The target is a DsbA family protein from Rhodoblastus: MDRRVFLAGLALAPSAHALAASLDDLPLVALPAGADPLTVPGLSWFGTGPSAIEIFDYNCPYCRTAFLTLDAMVAKKRLRLGLIDSPQLSSGSVQAAKLRQAALILYGPDKAYEFHRRLYARKGMIDGDAALAVAEDLGFDLAKLAEAANSQDVRGRIIAQARFLDNIGVATTPSFIIGVKLLSGWPGAEGFGAALKAKS

The starting binder is a nanobody: QVQLAETGGGLVQPGGARTLSCAASESISSFYTMGWYRQAPGKPRELVAEILRYGLTFYGDSLKGRFTISRDNAANTVNLQMNNLAPEDTALYYCNAKRNATTGGNSYWGQGTQVTVSS

Computed backbone of the complex, before any changes:
């Protein structure tokens, strides 16, 4: 009988991480007085149900993981998802955010959400060329899209979103605004569901 | 073999302006992305600006809106207009070109041109 040392496998058991998703364990912090995310330029919405605003970066692995749950909840009418870009991880994150805002301007929130979904479906790093390829597959006019993405309107939206996120103390992606509270990080599907139901 | 040649560097006073040019040995339209990087002494190389297909641009945060990247198809160059230069802009500036959109695509570098901001 070949006996292997079992210690390494047992030390990495993931079940301990899954048990920390109670509401009391969630890093929820009240928004600063006067902070109103609904006034943030370029905030977009998709879906129906209880509302949450996600703050995300396409190159954040936790944002990609969270999207599987968020998109499923949107499809089941269990979530109205707001989106604020926080493109911090690379120049590609910034280019993708600019293209998403351009898509929102030119094609509206439904098409911008499809662009968002398809970006997360790509493997590897998301850069500007990858985002243009997704836009091309969706039949977007790439010359008009790039022109809008370079515009003062999109630049102003990105700057305004970054300023707002700094003012409310966002330090990580994903983060979520649920009612008047900021949830930092992805707590898993159960923790997110609990936070969404608890909206006070 | 793709050759990239940077010009336009030199000594400049604070508040001054410079235009860097990157000439390519083949049509700049054959590249998906062209850009400018810089490396200050003792610091890692950083992306300054890039220009993609259809003219989509990116600028590094440290530029504070002072720099503009553009294509000049007639001259076959990618240019970096630098305004209101400050000592922190002192660096060796490199042109870069990428031939395809995938991560493993061909990437070409120039030899660099020095910009020195001093008073």
């Amino acid at each position: 009988m070949d006996r292997r040392v079992f210690l390494a496998g047992l030390a990495l058991a993931p079940s301990a991480h899954a048990l920390a998703a109670s509401l009391d364990d969630l890093p929820l912090v009240a928004l600063p007085a006067g902070a109103d995310p609904l006034t943030v330029p370029g905030l977009s919405w998709f879906g129906t149900g209880p509302s949450a605003i996600e703050i995300f970066d396409y190159n954040c692995p936790y944002c990609r993981t969270a999207f599987l749950t968020l998109d499923a909840m949107v499809a089941k009418k269990r979530l109205r998802l707001g989106l604020i870009d926080s493109p911090q991880l690379s120049s590609g994150s910034v280019q993708a955010a600019k293209l998403r805002q351009a898509a929102l301007i030119l094609y509206g929130p439904d098409k911008a959400y499809e662009f968002h979904r398809r970006l997360y479906a790509r493997k590897g790093m998301i850069d500007g060329d990858a985002a243009l390829a997704v836009a091309e597959d969706l039949g977007f006019d790439l010359a008009k899209l790039a022109e809008a993405a370079n515009s003062q309107d999109v630049r102003g939206r990105i700057i305004a979103q970054a300023r707002f996120l700094d003012n409310i103390g966002v330090a990580t992606t994903p983060s979520f605004i649920i009612g008047v509270k900021l949830l930092s990080g992805w707590p898993g599907a159960e923790g997110f569901g609990a936070a969404l139901k608890a909206k006070s | 073999q793709v050759q990239l040649a940077e010009t336009g560097g030199g000594l400049v006073q604070p508040g001054g302006a410079r235009t860097l040019s990157c000439a390519a040995s083949e049509s700049i339209s054959s590249f998906y992305t062209m850009g400018w990087y810089r490396q200050a002494p003792g610091k890692p190389r950083e992306l300054v600006a890039e220009i993609l297909r259809y003219g989509l641009t990116f600028y590094g945060d440290s530029l504070k809106g002072r720099f503009t990247i553009s294509r000049d198809n007639a001259a076959n160059t990618v240019n970096l207009q630098m305004n209101n230069l400050a000592p922190e802009d002192t660096a060796l500036y490199y042109c870069n070109a990428k031939r395809n959109a995938t991560t493993g695509g061909n990437s070409y570098w120039g030899q660099g041109t020095q910009v020195t901001v001093s008073s």

The site is a helical surface of the target, with hydrophobic residues such as V94, L99, L132 and L142 alongside polar Q95, K98, D129 and N150. The nanobody meets it mainly through CDR2, at positions 52 to 58 (numbering is sequential along each chain). All structures and effects on binding here are computed, not measured. Each candidate makes substitutions in the baseline, the best nanobody so far, and is compared with it.

What does Y54M+G55L do in CDR2?

Prediction: The candidate comes out far behind, with no reliable binding pose. In the baseline, Y54 rests on the target's L142 and A143, and the G55 backbone hydrogen-bonds to its N150. Losing the ring or crowding the glycine's place could each be responsible.

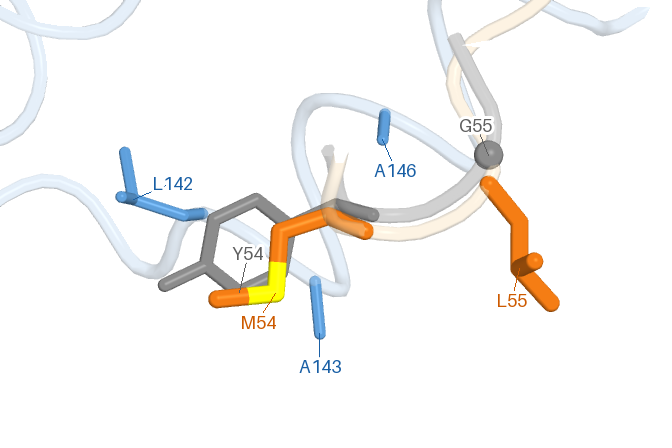
Y54M+G55L near the target's L142, A143 and A146, with old side chains gray, new ones orange and target residues blue. Here and below, any dashes link polar atoms that lie close in one sampled model; the discussion ignores those that don't recur across predictions.

How does T57N+N100K fare?

Prediction: It comes out ahead and becomes the baseline. N57 keeps threonine's backbone hydrogen bonds to the target's Q95, K98 and N150, but drops a side-chain bond to N150. Position 100, in CDR3, makes no lasting contact before or after, so the contacts leave the gain unexplained.

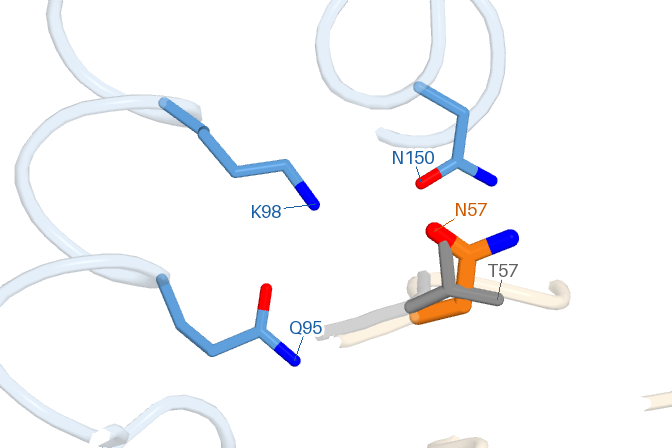
T57N beside the target's Q95, K98 and N150.

What about Y32M+F58Y?

Prediction: The two designs finish level, and the baseline stays. M32, in CDR1, still leans on the target's D129, while Y58 covers its S91, V94 and Q95 as phenylalanine did. The binder's E50 trades a hydrogen bond to Q95 for one to S91, and N57 adds one to K98.

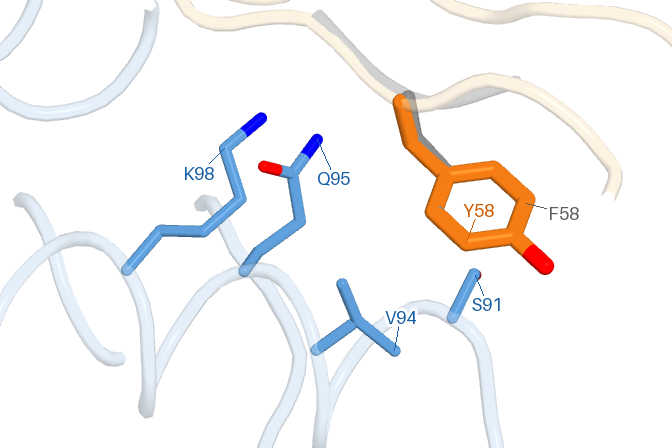
F58Y with the target's S91, V94, Q95 and K98.

Where does L56V+F58N land?

Prediction: Far behind. L56 nestles among the target's Q95, L99 and L132, whereas the shorter valine reaches only A146. N58 keeps just V94 of phenylalanine's partners, and the binder's Y54 loses the target's A143. Smaller side chains probably leave this largely nonpolar surface poorly covered.

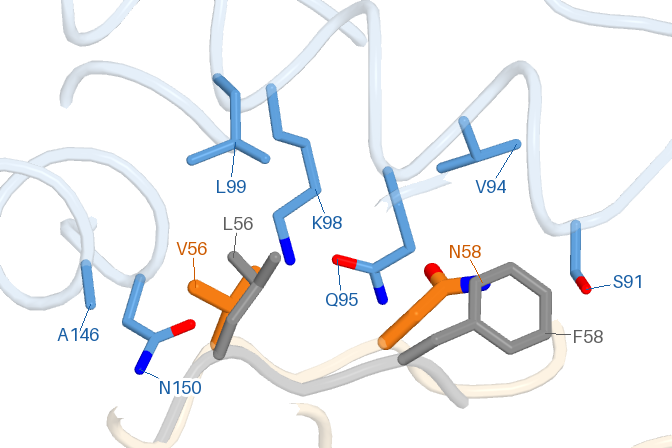
L56V+F58N among target residues including V94, Q95, L99 and A146.

And N57T+F58L?

Prediction: Neither design leads. L58 touches the same target residues, S91, V94 and Q95, suggesting that a ring is optional there. T57 loses the backbone bond to the target's Q95 but regains its side-chain bond to N150.

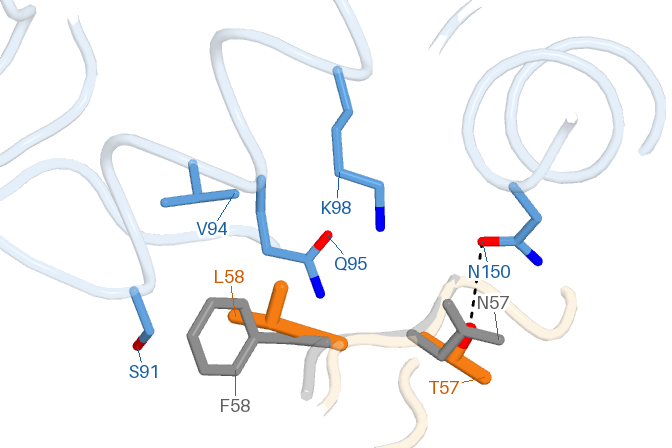
N57T+F58L with the target's S91, V94, Q95, K98 and N150.

What follows from T33D+L52I?

Prediction: The candidate draws level. D33 gives up threonine's hydrogen bond to the target's D129, unsurprisingly for two acids. I52 keeps leucine's hold on the target's G128 and L132 but not D129. New hydrogen bonds from the binder's E50, R53 and N57 may compensate.

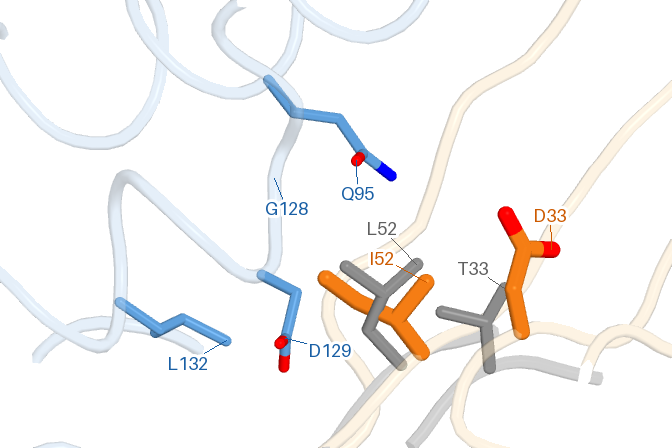
T33D+L52I near the target's Q95, G128, D129 and L132.

How about T33R+F58Y?

Prediction: This pair moves ahead and is carried forward. R33 loses threonine's bond to the target's D129 and finds no stable partner, while Y58 preserves the existing packing. Elsewhere, the binder's K100 forms a salt bridge with D129, and N57 hydrogen-bonds to the target's K98. More positive charge near D129 may help, but neither substitution is tested alone.

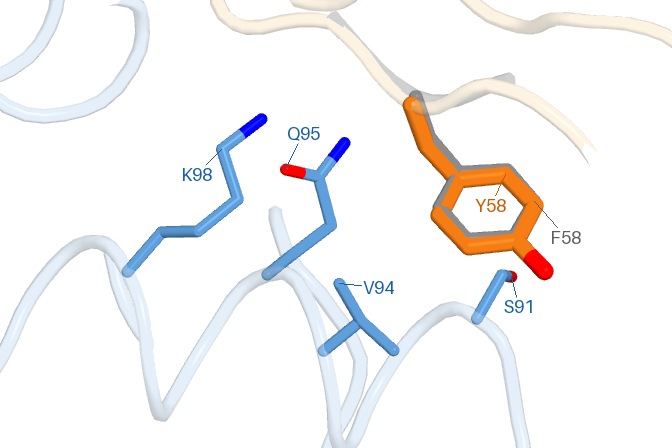
F58Y against the target's S91, V94, Q95 and K98.

What happens with Y32N+G55D?

Prediction: It ties with the baseline. N32 stays against the target's D129 and adds a hydrogen bond, while the binder's K100 loses its bridge to that residue. D55 keeps the backbone bond to the target's N150, so glycine appears dispensable here.

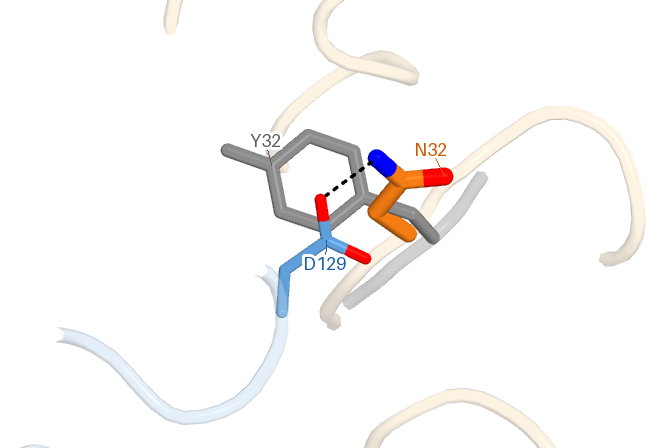
Y32N next to the target's D129.

What if the pair is G55D+N57T?

Prediction: Again there is little difference. D55 retains its backbone link to the target's N150. T57 loses the backbone bond to the target's Q95, and its side chain bonds to N150 instead of K98, apparently a fair exchange.

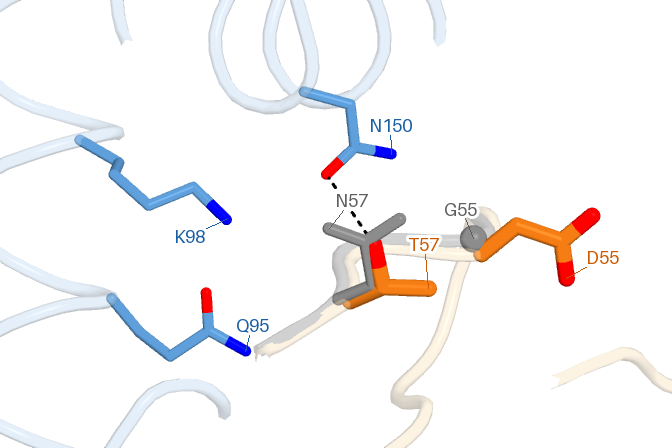
G55D+N57T beside the target's Q95, K98 and N150.

How does N57A+Y58L compare?

Prediction: It falls far behind, and no dependable pose emerges. Alanine cannot make asparagine's side-chain bond to the target's K98, and leucine replaces the ring lying on its S91, V94 and Q95. Since L58 was tolerated beside T57, suspicion falls on alanine or on the combination.

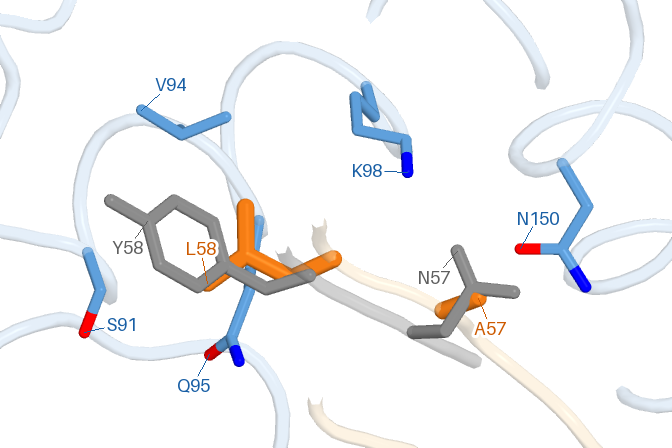
N57A+Y58L with the target's S91, V94, Q95, K98 and N150.

What comes of Y32N+Y54V?

Prediction: The candidate comes out behind. N32 now only grazes the target's D129, and V54 keeps its L142 but swaps A143 for A146. The binder's R53 and K100 lose their bridges to D129 as R33 gains one, and N57 loses its backbone bond to the target's Q95. N32 was tolerated earlier, making valine the likelier cause.

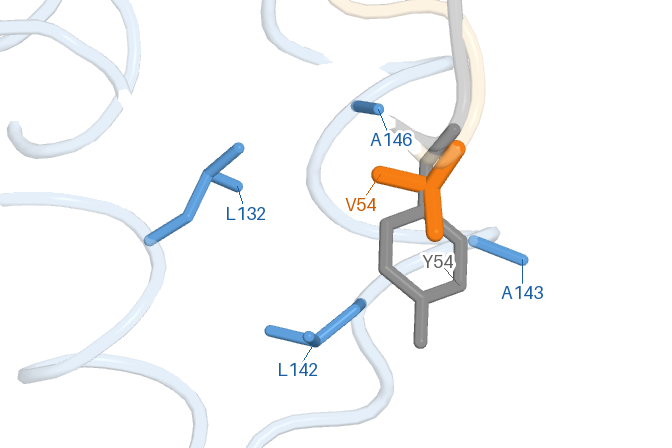
Y54V near the target's L132, L142, A143 and A146.

Where does N57T+G104R finish?

Prediction: Behind the baseline. T57 again gives up the backbone bond to the target's Q95 and turns its side chain to N150, a change seen in level candidates. Position 104, in CDR3, has no persistent contact as glycine or arginine. The contacts do not explain the drop, though arginine might restrict the loop's shape.

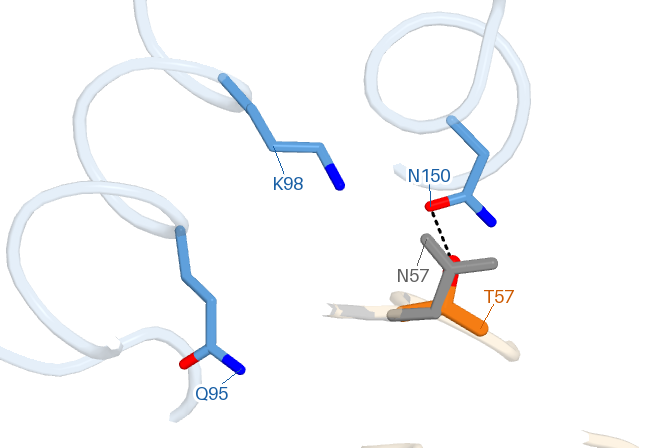
N57T with the target's Q95, K98 and N150.

What is the effect of L52S+N57T?

Prediction: The pair trails by a wide margin, without a trustworthy pose. L52 had covered the target's G128, D129 and L132, which small, polar serine is poorly suited to do. With T57 tolerated in other candidates, the loss of hydrophobic bulk at 52 is the more plausible reason.

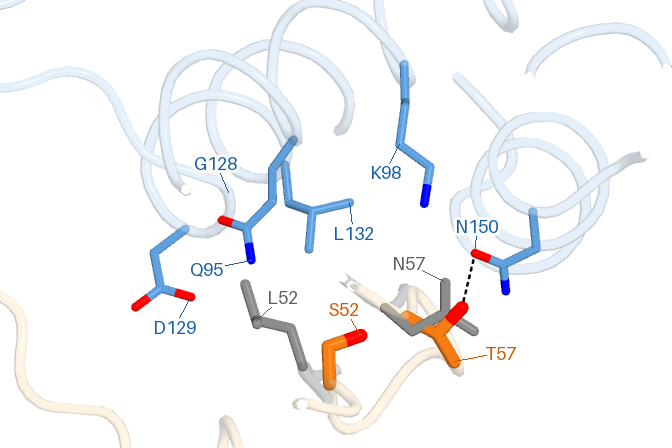
L52S+N57T near target residues including Q95, D129, L132 and N150.

And Y54V+A101I?

Prediction: It ends far behind. V54 touches the target's L132, L142 and A146 rather than tyrosine's L142 and A143, and the binder's E50 loses its bond to the target's Q95. Position 101 makes no sustained contact with either side chain. Valine may be a poor stand-in for the ring, but the contacts do not account for so large a drop.

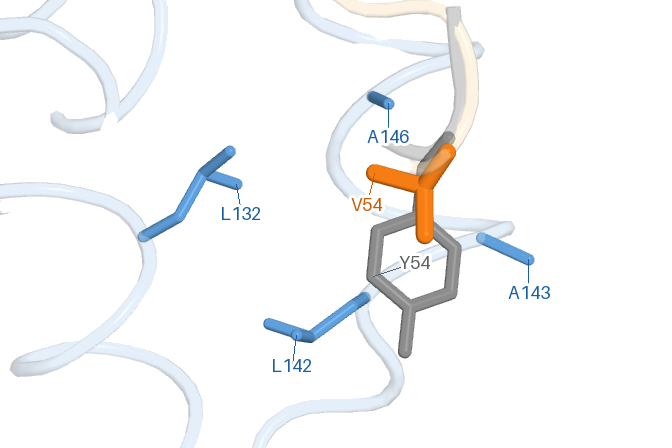
Y54V among the target's L132, L142, A143 and A146.

What does R53F+Y54F bring?

Prediction: The candidate comes out far behind and cannot be placed with confidence. R53 had formed a salt bridge with the target's D129 while lying against its L132, and phenylalanine cannot pair with an acid. That seems more disruptive than removing the hydroxyl from Y54, though the two are not separated.

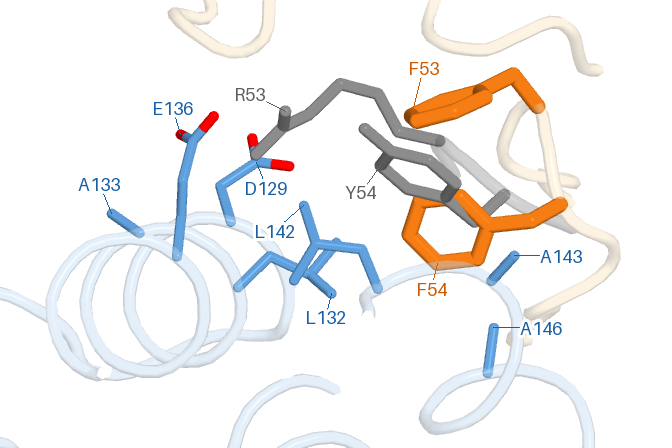
R53F+Y54F near target residues including D129, L132, L142 and A143.

How does L56F+Y58H do?

Prediction: It lags far behind. F56 keeps the target's Q95 and L99 and reaches K98, A146 and A149, but leaves L132. H58 retains tyrosine's partners. The binder's R53 cedes the D129 bridge to R33, Y54 loses the target's A143, and N57 its backbone bond to Q95. The larger ring at 56 may push the loop out of position.

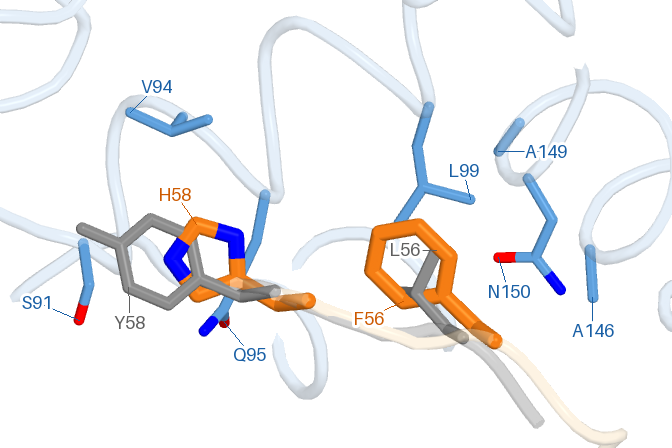
L56F+Y58H with target residues including V94, Q95, L99, A146 and A149.

What about Y54G+K100R?

Prediction: This candidate is far behind, with no convincing pose. Glycine removes the side chain covering the target's L142 and A143. Arginine preserves the charge with which K100 paired with the target's D129, so the missing tyrosine is the stronger suspect.

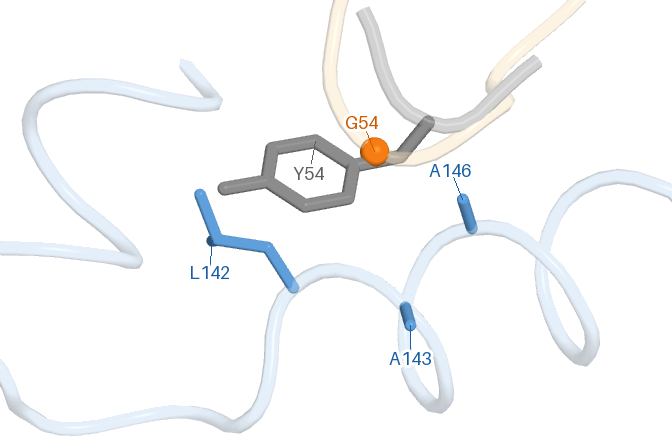
Y54G beside the target's L142, A143 and A146.

The best design overall carries T33R+T57N+F58Y+N100K. It comes out far ahead of the start in the prediction, with a confidently modelled interface: QVQLAETGGGLVQPGGARTLSCAASESISSFYRMGWYRQAPGKPRELVAEILRYGLNYYGDSLKGRFTISRDNAANTVNLQMNNLAPEDTALYYCNAKRKATTGGNSYWGQGTQVTVSS

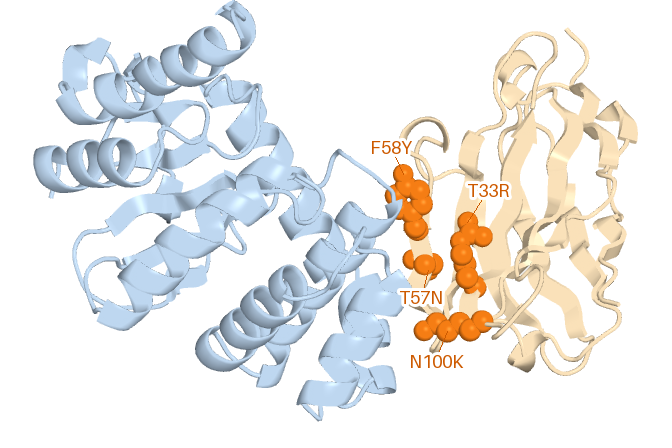
The final complex, with the target pale blue, the binder pale orange and side chains that differ from the start as orange spheres.

Because substitutions came in pairs, what this target wants is partly inferred. The predictions favor a binder whose CDR2 carries the interface: leucine or isoleucine at 52 over the target's G128 and L132, tyrosine at 54 on its L142 and A143, and leucine at 56 among its Q95, L99 and L132. At 58, tyrosine, phenylalanine or leucine can cover the target's S91, V94 and Q95.

On the polar side, the predictions favor R53 facing the target's D129, with K100 as a possible second partner. They also favor backbone bonds from 55 and 57 to the target's N150 and K98, with glycine or aspartate at 55 and asparagine or threonine at 57. The binder's positions 32 and 33 are more forgiving. They argue against a small polar residue at 52, losing the charge at 53, replacing Y54, resizing L56 or trimming 57 to alanine, and they give no support to extra bulk at 101 or 104.